# Fitting an antibody to a response regulatory domain

How does an antibody grip a helix whose exposed face mixes greasy methionines and isoleucines with polar threonines and charged side chains? It has to cover the nonpolar surface without stripping polar groups of water and leaving them unpartnered. That is the problem posed by our target, a response regulatory domain-containing protein from Bacteroidota.

Target sequence: MVILIAEDDPMILMTLETFFIKEGYQVITANNGREAIQKIEEYLPDIIITDVMMPFYSGLEIIAKIKNGVNKKIAVVVLSAMGQESAVKEAFELGADDYLTKPFSLVELSLRVKRLVKVKARNTLYQLDEKL

Starting antibody Fv: VH: QVQLVQSGAEVKKPGSSVKVSCKASGGTFRYSFYHWVRQAPGQGLEWMGIISPVSGKTYYNQRFKGRVTITADESTSTAYMELSSLRSEDTAVYYCARSDLEGYQAYPLDVWGQGTLVTVSS VL: DIVMTQTPLSLSVTPGQPASISCRSSQSLTDSDGDTYLHWYLQKPGQSPQLLIYEASNRASGVPDRFSGSGSGTDFTLKISRVEAEDVGVYYCMQDLQLPLTFGQGTKLEIK

Folding the sequences together gives this model.
């Protein structure tokens, strides 16, 4: 499982990177939306964790590009601040799979990522059954 | 208990380099962050930079960029700070400090080494 | 860089009396999520700094309850309800909202 983490705050980015590596994921990081788009195309991650607001491209623009063309199978978790409820609503309309409002625990984020990994594994088995 | 033990005091000439070590014990080195902070005699604390051992990524205080190199060796659980082109103004005690993922929403420097005095004199 | 300003820079206190130290930041240390990126350290004479208060108001492990922290935004306060001889040293506030991490100038606490 490959996770891409898009976050412009270097302390949050290092923290999330270290945590998910410790949890056994392969982790790719981006510190702005432009770098995130490039790395999504290059590495084709299974899961994206993105802040809703970032320089250059927002998390909303990232979701739109994924769900409209690049690879709509990629699961997306959105991180938001209080007061960003309209942006979170728009993220779900664009196809985000989950969200967390800051402050959140790393354990809580991990549980949501694990749930999405489980859903992806089940969807793979369903697609194999349809071929049979 | 997590402990940070630093290398001993050094006397250096201007223009030379110094490399200070910081050995961690009693915790998980790989998944913690290691910072370097210095204190000139009679002065306050000045943050120099941070390393993530698992990724090797570093961030430096801009005033030291180009002179500071921070590294980590997972096999020995040791962080290093190298300061080059030394000047008399670099005479200070150099501390390593740890921040950790657990127990905090922010990541304060919760464990500190004993400090390493570096004296730069002609 | 976020500038941290402490007042006073020096305190002389009779044992058993209260002490109060102020820290002001050049920008808010409380983000839109309500997280507070302000910590207090004590450096006793001849020792390394030690964490005293984290996230403005939480005592670190082993810190006596006579120490308390408060504040939000740009204004923070460390209080000692009854100063003891072992409390002498230099107190620093520090922010970790953004890099570089920055400290206040320090407040030296002495016993009269």
């Amino acid at each position: 499982m490959v996770i891409l983490i898009a976050e412009d705050d270097p302390m949050i980015l290092m923290t999330l990177e270290t945590f998910f590596i410790k949890e056994g994921y392969q982790v790719i990081t981006a510190n702005n939306g432009r770098e995130a788009i490039q790395k999504i195309e290059e590495y084709l991650p299974d899961i994206i964790i993105t802040d809703v607001m970032m320089p250059f491209y927002s998390g909303l623009e990232i979701i739109a590009k994924i769900k409209n063309g690049v690879n709509k199978k990629i699961a997306v978790v959105v991180l938001s601040a209080m007061g960003q409820e309209s942006a979170v609503k728009e993220a779900f309309e664009l196809g985000a799979d989950d969200y967390l409002t800051k402050p959140f625990s790393l354990v809580e984020l991990s549980l949501r990522v694990k749930r999405l990994v489980k859903v992806k594994a089940r969807n793979t088995l369903y697609q194999l059954d349809e071929k049979l | 208990q997590v402990q940070l033990v630093q290398s001993g005091a050094e006397v250096k000439k201007p223009g030379s380099s110094v490399k200070v070590s910081c050995k961690a014990s009693g915790g998980t080195f790989r998944y913690s962050f290691y910072h370097w902070v210095r204190q000139a005699p009679g002065q306050g604390l000045e943050w120099m930079g941070i390393i993530s051992p698992v990724s090797g990524k570093t961030y430096y205080n801009q005033r030291f960029k180009g002179r500071v190199t921070i590294t980590a060796d997972e096999s020995t659980s040791t962080a290093y700070m190298e300061l080059s082109s030394l000047r008399s103004e670099d005479t200070a005690v150099y501390y390593c400090a740890r921040s950790d993922l657990e127990g905090y929403q922010a990541y304060p420097l919760d464990v500190w080494g004993q400090g390493t005095l570096v004296t730069v004199s002609s | 860089d976020i500038v941290m300003t402490q007042t006073p820079l020096s305190l002389s206190v009779t044992p058993g009396q209260p002490a109060s130290i102020s820290c002001r930041s050049s920008q808010s240390l409380t983000d839109s999520d309500g997280d507070t990126y302000l910590h207090w350290y004590l450096q006793k004479p001849g020792q390394s700094p030690q964490l005293l208060i984290y996230e403005a108001s939480n005592r670190a492990s082993g810190v006596p309850d006579r120490f308390s922290g408060s504040g939000s935004g740009t204004d923070f306060t460390l209080k000692i309800s009854r100063v003891e001889a072992e409390d002498v040293g230099v107190y620093y506030c520090m922010q970790d909202l953004q890099l570089p991490l920055t400290f206040g100038q320090g407040t030296k606490l002495e016993i009269k």

All structures here are computed, and every verdict on binding is a prediction from a modeled interface score, not a measurement. Numbering runs sequentially along each chain rather than by an antibody scheme. Antibody residues are marked heavy or light; all others belong to the target.

## 1. Heavy position 33

Heavy Phe33, in CDR-H1, rests against target Met14, Thr15 and Thr18. What happens with p.Phe33Ile?

The substitution is predicted to weaken binding greatly, and no reliable pose emerges. Isoleucine is nonpolar too, but probably cannot replace the ring's broad face. The starting antibody remains the working design.

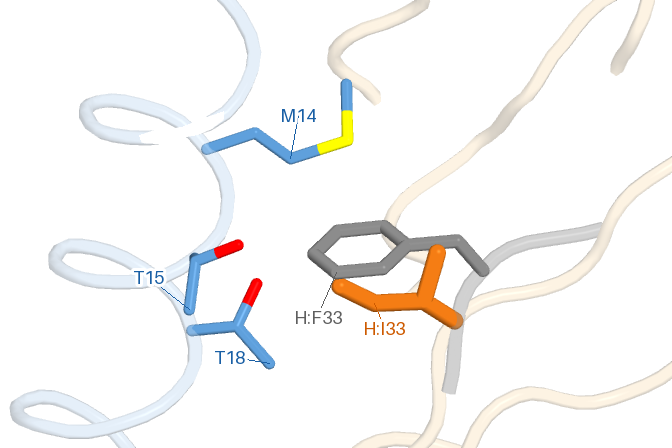
Heavy p.Phe33Ile, with the old side chain gray, the new one orange, and target Met14, Thr15 and Thr18 blue. Here and below, any dashes link polar atoms that lie close in one sampled model; the text counts only contacts that most of the models share.

## 2. Heavy positions 31 and 105

Heavy Tyr31 in CDR-H1 covers Thr18, Ile21 and Lys22, while heavy Gln105 in CDR-H3 has no steady partner. What do p.Tyr31Phe and p.Gln105Arg do together?

This variant is superior by the score and becomes the working design. Heavy Phe31 keeps the same neighbors, and heavy Arg105 forms a salt bridge with Asp9 and touches Ile12. Nearby, heavy Tyr104 gains Lys102 and Pro103, and the heavy Ala106 backbone hydrogen-bonds to Thr15. A better anchored CDR-H3 is a plausible reason, though neither substitution is isolated.

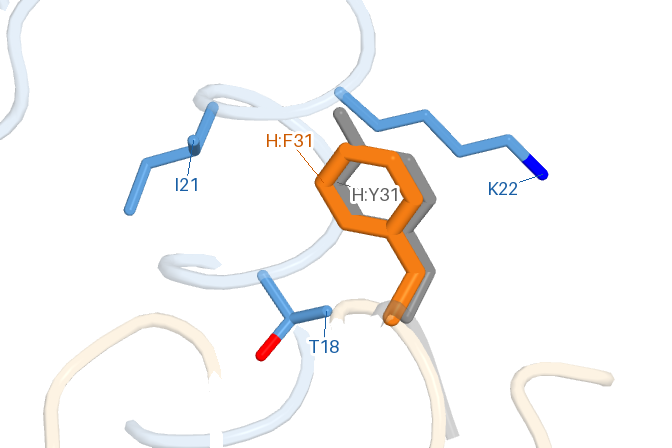
Heavy p.Tyr31Phe beside target Thr18, Ile21 and Lys22.

## 3. Heavy position 52 and light position 96

Heavy Ser52 in CDR-H2 meets Met14, and light Asp96 in CDR-L3 grazes Met11. How do heavy p.Ser52Tyr and light p.Asp96Tyr fare?

Predicted binding weakens sharply. The complex cannot be modeled with confidence, so crowding by either ring is only a guess.

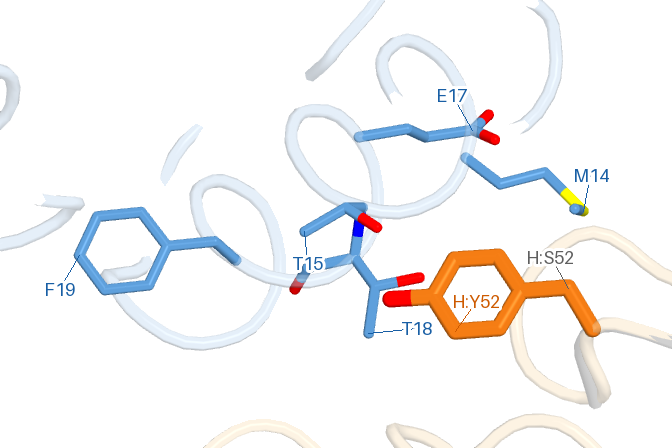
Heavy p.Ser52Tyr, laid onto the earlier pose, near target Met14, Glu17 and Thr18.

## 4. Heavy positions 57 and 101

Heavy Lys57 in CDR-H2 pairs with Glu17 and hydrogen-bonds to Thr29; heavy Leu101 in CDR-H3 contacts Thr15, Thr18 and Phe19. What follows from p.Lys57Phe with p.Leu101Ile?

The score is essentially unchanged, and the working design stays. Heavy Ile101 keeps those contacts, while heavy Phe57 trades the polar links for Met14, which heavy Tyr59 releases. New packing may offset the losses.

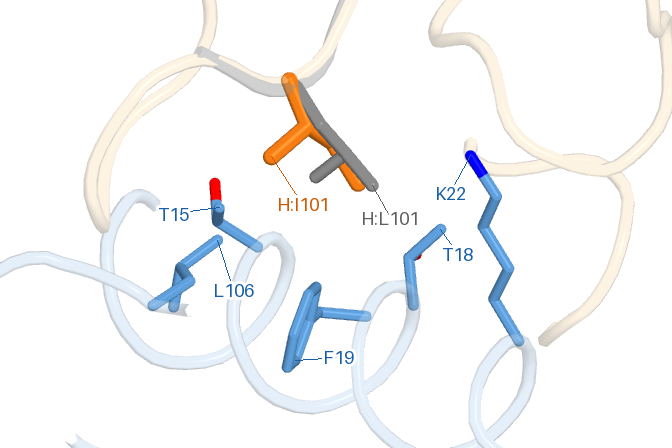
Heavy p.Leu101Ile near target Thr15, Thr18 and Phe19.

## 5. Heavy positions 55 and 59

In CDR-H2, heavy Ser55 brushes Glu17, and heavy Tyr59 lies against Pro10 and Met14. What would you expect of p.Ser55His with p.Tyr59Phe?

The pair is inferior by the score. Heavy His55 reaches Glu17 and Ile21 and hydrogen-bonds to Thr18, but heavy Phe59 retains only Pro10. Losing Met14, or burying histidine, may cost more than the new contacts return.

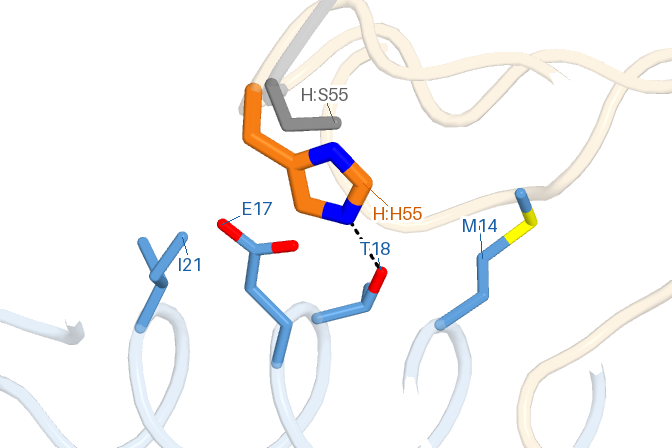
Heavy p.Ser55His with target Met14, Glu17, Thr18 and Ile21.

## 6. Heavy position 107

In the working design, heavy Tyr107 of CDR-H3 makes no lasting target contact. How does p.Tyr107Arg compare?

It is predicted to strengthen binding and is carried forward. The arginine has no steady partner either, so direct contacts do not explain the gain.

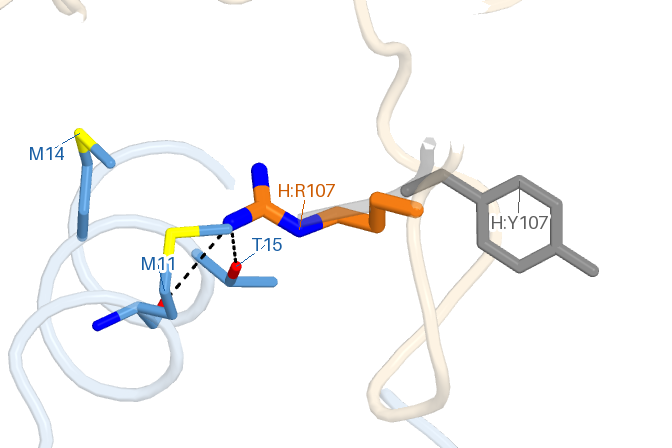
Heavy p.Tyr107Arg with target Met11, Met14 and Thr15.

## 7. Heavy positions 31 and 33

Heavy Phe31 now touches Thr18 and Lys22, and heavy Phe33 spans Met14, Thr15 and Thr18. What comes of p.Phe31Ser with p.Phe33Tyr?

The variant is far inferior by the score and yields no trustworthy pose. Removing one ring may sacrifice packing, or adding a hydroxyl to the other may crowd the helix; we cannot separate the two.

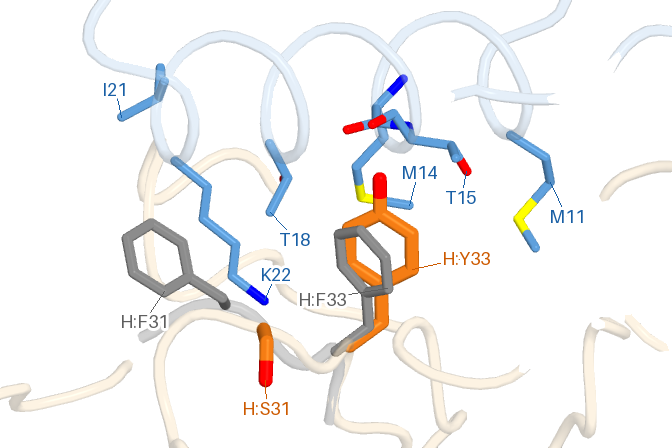
Heavy p.Phe31Ser and p.Phe33Tyr, laid onto the earlier pose, near target Met14, Thr15, Thr18 and Lys22.

## 8. Heavy positions 55 and 105

Heavy Ser55 skims Glu17, and in this model heavy Arg105 leans on Pro103. Where do p.Ser55Lys and p.Arg105Tyr take us?

They are predicted to weaken binding substantially. Heavy Lys55 contacts Glu17 and Ile21 and hydrogen-bonds to the Val27 backbone. Heavy Tyr105 settles on Ile12, while heavy Tyr104 loses Ile12 and Lys102. A disturbed CDR-H3 may be responsible, though the lysine could contribute.

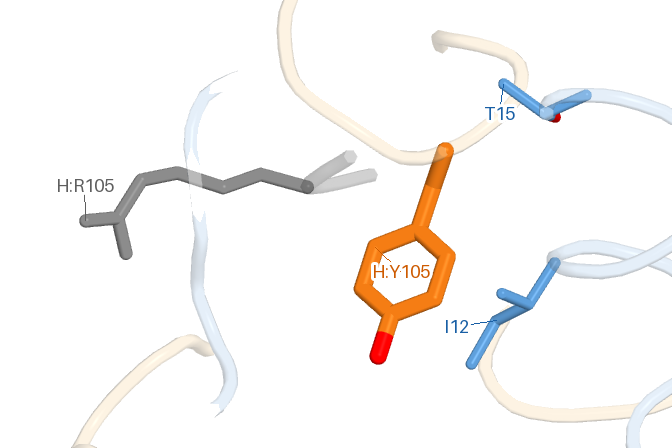
Heavy p.Arg105Tyr near target Ile12 and Thr15, with the old binder laid onto the new pose.

## 9. Heavy positions 57 and 99

Heavy Lys57 holds Glu17 and Thr29, whereas heavy Ser99 in CDR-H3 has no consistent contact. What about p.Lys57Arg with p.Ser99Ala?

By the score this variant is superior, and both substitutions join the working design. Heavy Arg57 keeps the salt bridge and hydrogen bond and adds packing against Met14. Heavy Ser55 now hydrogen-bonds to Glu17, although heavy Leu101 loses Thr15. Arginine's reach may suit this mixed surface, but heavy Ala99, still without a partner, could help indirectly.

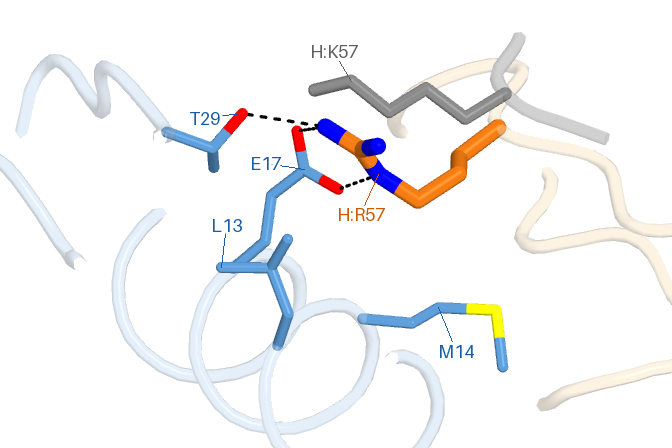
Heavy p.Lys57Arg with target Leu13, Met14, Glu17 and Thr29.

## 10. Heavy position 50

Heavy Ile50 in CDR-H2 sits against Met14. What does the larger side chain of p.Ile50Phe bring?

It brings a large predicted loss of binding. The ring touches both Met11 and Met14, and heavy Leu101 gains Thr15 and Thr18, while heavy Ser55 loses its packing on Glu17. The contacts alone hardly explain the drop; perhaps the bulk strains the fit.

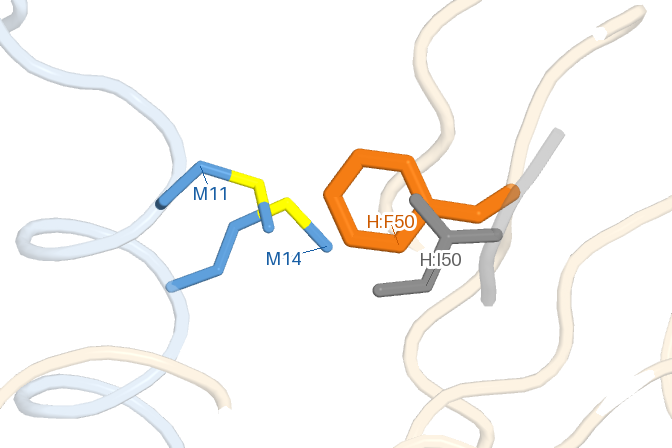
Heavy p.Ile50Phe beside target Met11 and Met14.

## 11. Heavy position 57 and light position 33

Heavy Arg57 engages Met14, Glu17 and Thr29, and light Asp33 in CDR-L1 touches Lys102. How do heavy p.Arg57Val and light p.Asp33Tyr perform?

They are predicted to weaken binding. Light Tyr33 contacts Ala81 as well as Lys102, but heavy Val57 keeps only Met14. The lost polar links may matter, yet variant 4 gave them up at no net cost, so removing a negative charge near Lys102 is also suspect.

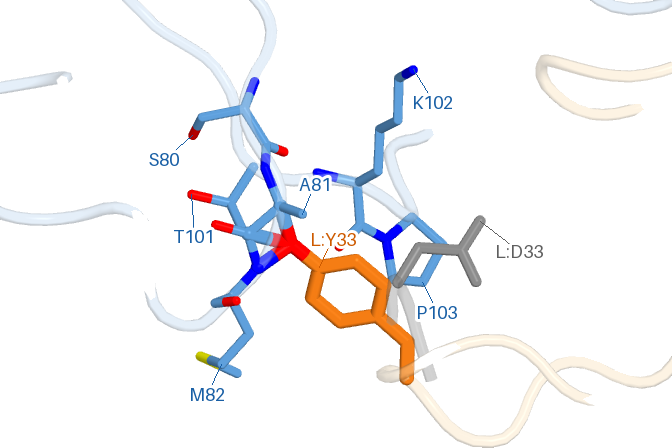
Light p.Asp33Tyr near target Ala81, Met82, Lys102 and Pro103.

## 12. Heavy position 105 and light position 31

Heavy Arg105 pairs with Asp9 and lies along Met11 and Ile12; light Asp31 in CDR-L1 lacks a steady partner. What results from heavy p.Arg105Tyr with light p.Asp31Glu?

The score rates this variant inferior. Light Glu31 remains unengaged. Heavy Tyr105 touches Ile12 and Phe104, but the salt bridge is gone and heavy Tyr104 again loses Ile12 and Lys102, which may explain the decline.

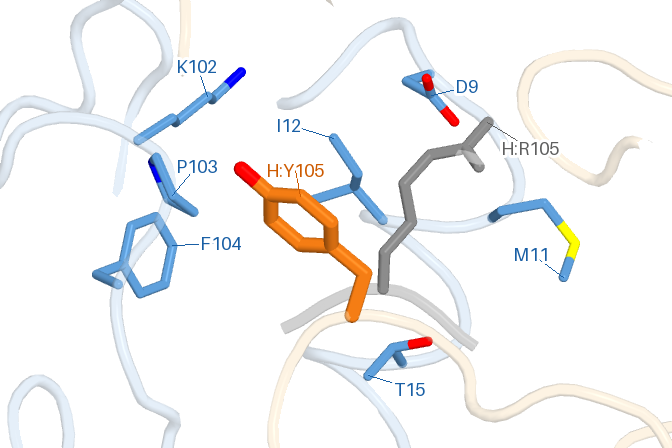
Heavy p.Arg105Tyr with target Asp9, Met11, Ile12 and Phe104.

## 13. Heavy positions 105 and 106

Heavy Arg105 contacts Asp9, Met11 and Ile12, and the heavy Ala106 backbone bonds to Thr15. What happens with p.Arg105Ser and p.Ala106Asn?

Binding is predicted to weaken. Neither new residue holds the target steadily, suggesting that the loop loses anchorage, though the share of each substitution is unknown.

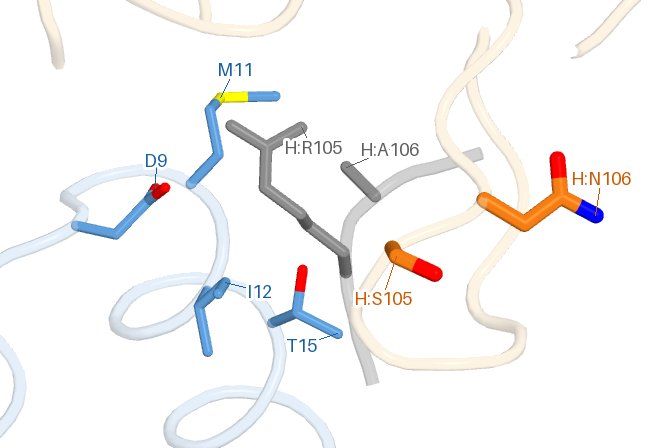
Heavy p.Arg105Ser and p.Ala106Asn with target Asp9, Met11, Ile12 and Thr15.

## 14. Heavy positions 52 and 105

Heavy Ser52 touches Met14 and hydrogen-bonds to Thr18, while heavy Arg105 holds Asp9, Met11 and Ile12. How does the interface respond to p.Ser52Thr with p.Arg105Val?

The result is markedly inferior by the score. Heavy Thr52 keeps Met14 but loses the hydrogen bond, and heavy Val105 only grazes Met11 and Thr15. Losing polar links in both loops is a likely reason.

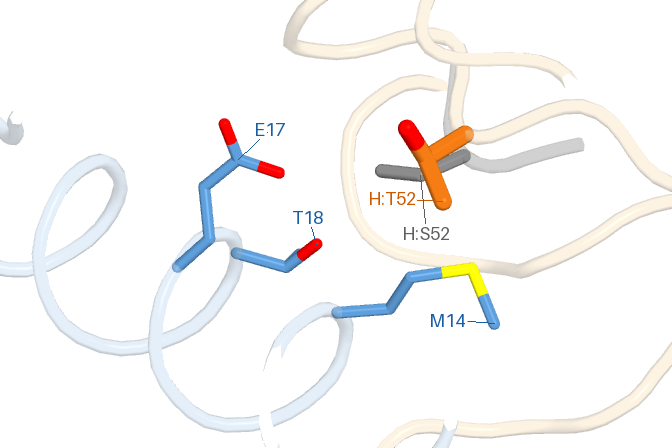
Heavy p.Ser52Thr beside target Met14, Glu17 and Thr18.

## 15. Heavy positions 31 and 105

Heavy Phe31 covers Thr18 and Lys22, and heavy Arg105 meets Asp9, Met11 and Ile12. What do you predict for p.Phe31Tyr with p.Arg105Ser?

Modeled binding weakens. Heavy Tyr31 preserves the ring's contacts, whereas heavy Ser105 disengages. Thr15 gains a hydrogen bond from heavy Arg107 but loses heavy Phe33 and heavy Ala106. The missing heavy Arg105 seems the likelier cause.

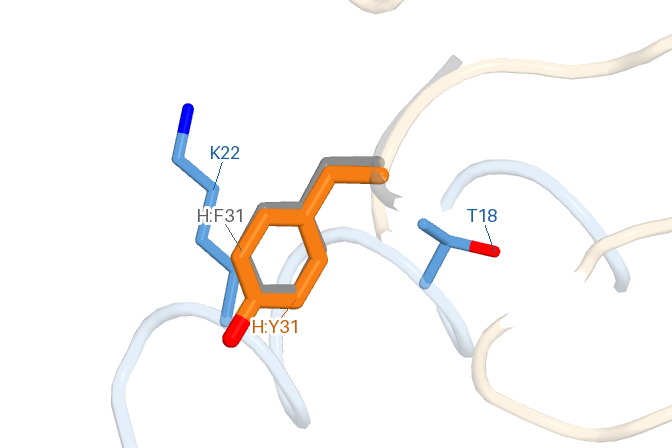
Heavy p.Phe31Tyr beside target Thr18 and Lys22.

## 16. Light position 99

Light Leu99 in CDR-L3 nestles against Pro10 and Met11. What is the effect of p.Leu99Ser?

The substitution is predicted to weaken binding severely. Serine makes no stable contact and is presumably too short and polar to cover this hydrophobic start of the helix.

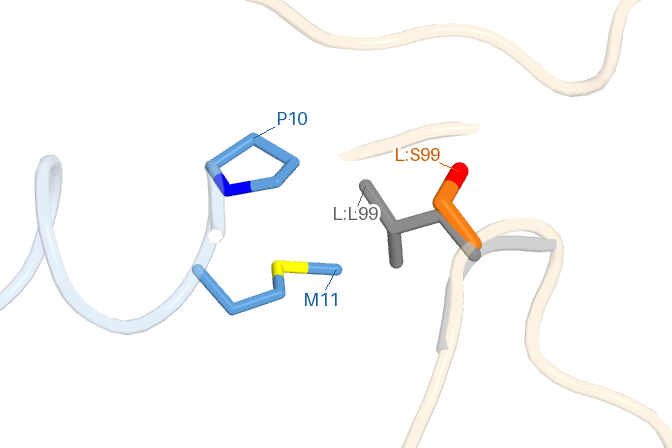
Light p.Leu99Ser beside target Pro10 and Met11.

## 17. Heavy position 105

Heavy Arg105 bridges to Asp9 and rests on Met11 and Ile12. What does p.Arg105Tyr do alone?

It is far inferior by the score. The tyrosine finds no steady partner, heavy Tyr104 loses Pro103, and heavy Phe33 and heavy Ala106 release Thr15. This isolated change suggests that arginine both supplies a charge pair and helps position its neighbors.

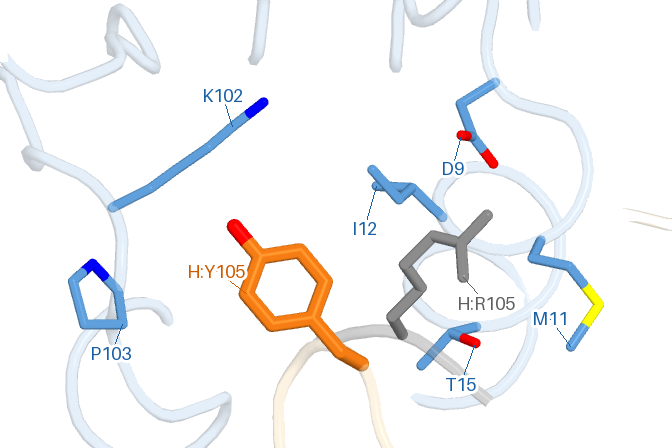
Heavy p.Arg105Tyr with target Asp9, Met11, Ile12, Thr15 and Pro103.

## What does this target want?

The best design is variant 9, far superior to the start by the score and with a confidently modeled interface. It carries heavy p.Tyr31Phe, p.Lys57Arg, p.Ser99Ala, p.Gln105Arg and p.Tyr107Arg.

Final sequence: VH: QVQLVQSGAEVKKPGSSVKVSCKASGGTFRFSFYHWVRQAPGQGLEWMGIISPVSGRTYYNQRFKGRVTITADESTSTAYMELSSLRSEDTAVYYCARADLEGYRARPLDVWGQGTLVTVSS VL: DIVMTQTPLSLSVTPGQPASISCRSSQSLTDSDGDTYLHWYLQKPGQSPQLLIYEASNRASGVPDRFSGSGSGTDFTLKISRVEAEDVGVYYCMQDLQLPLTFGQGTKLEIK

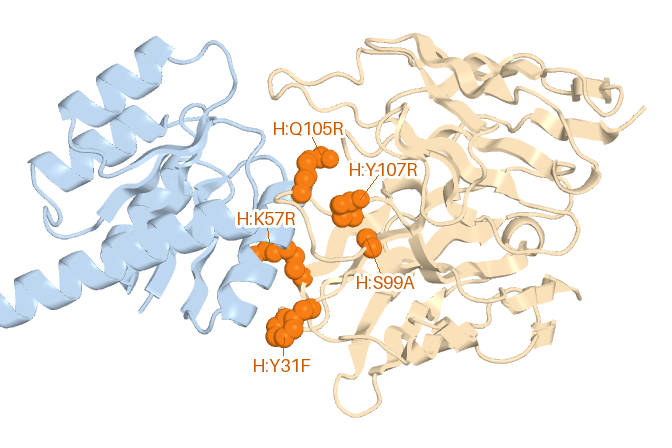
The final complex, with the target pale blue, the binder pale orange, and side chains that differ from the start as orange spheres.

The predictions favor well-fitted nonpolar cover for the helix: phenylalanine at heavy 33 over Met14, Thr15 and Thr18, isoleucine at heavy 50 against Met14, and leucine at light 99 over Pro10 and Met11. They also favor arginine at heavy 105, which can pair with Asp9 while lying along nonpolar neighbors, and at heavy 107, for reasons the contacts leave open.

Evidence from paired substitutions more tentatively supports an aromatic ring at heavy 31, a small serine at heavy 52 bonding to Thr18, and arginine at heavy 57 facing Glu17.

The predictions argue against losing the ring at heavy 33, adding one at heavy 50, putting a small polar residue at light 99, or replacing heavy Arg105. On this surface, extra contacts do not by themselves mean stronger predicted binding.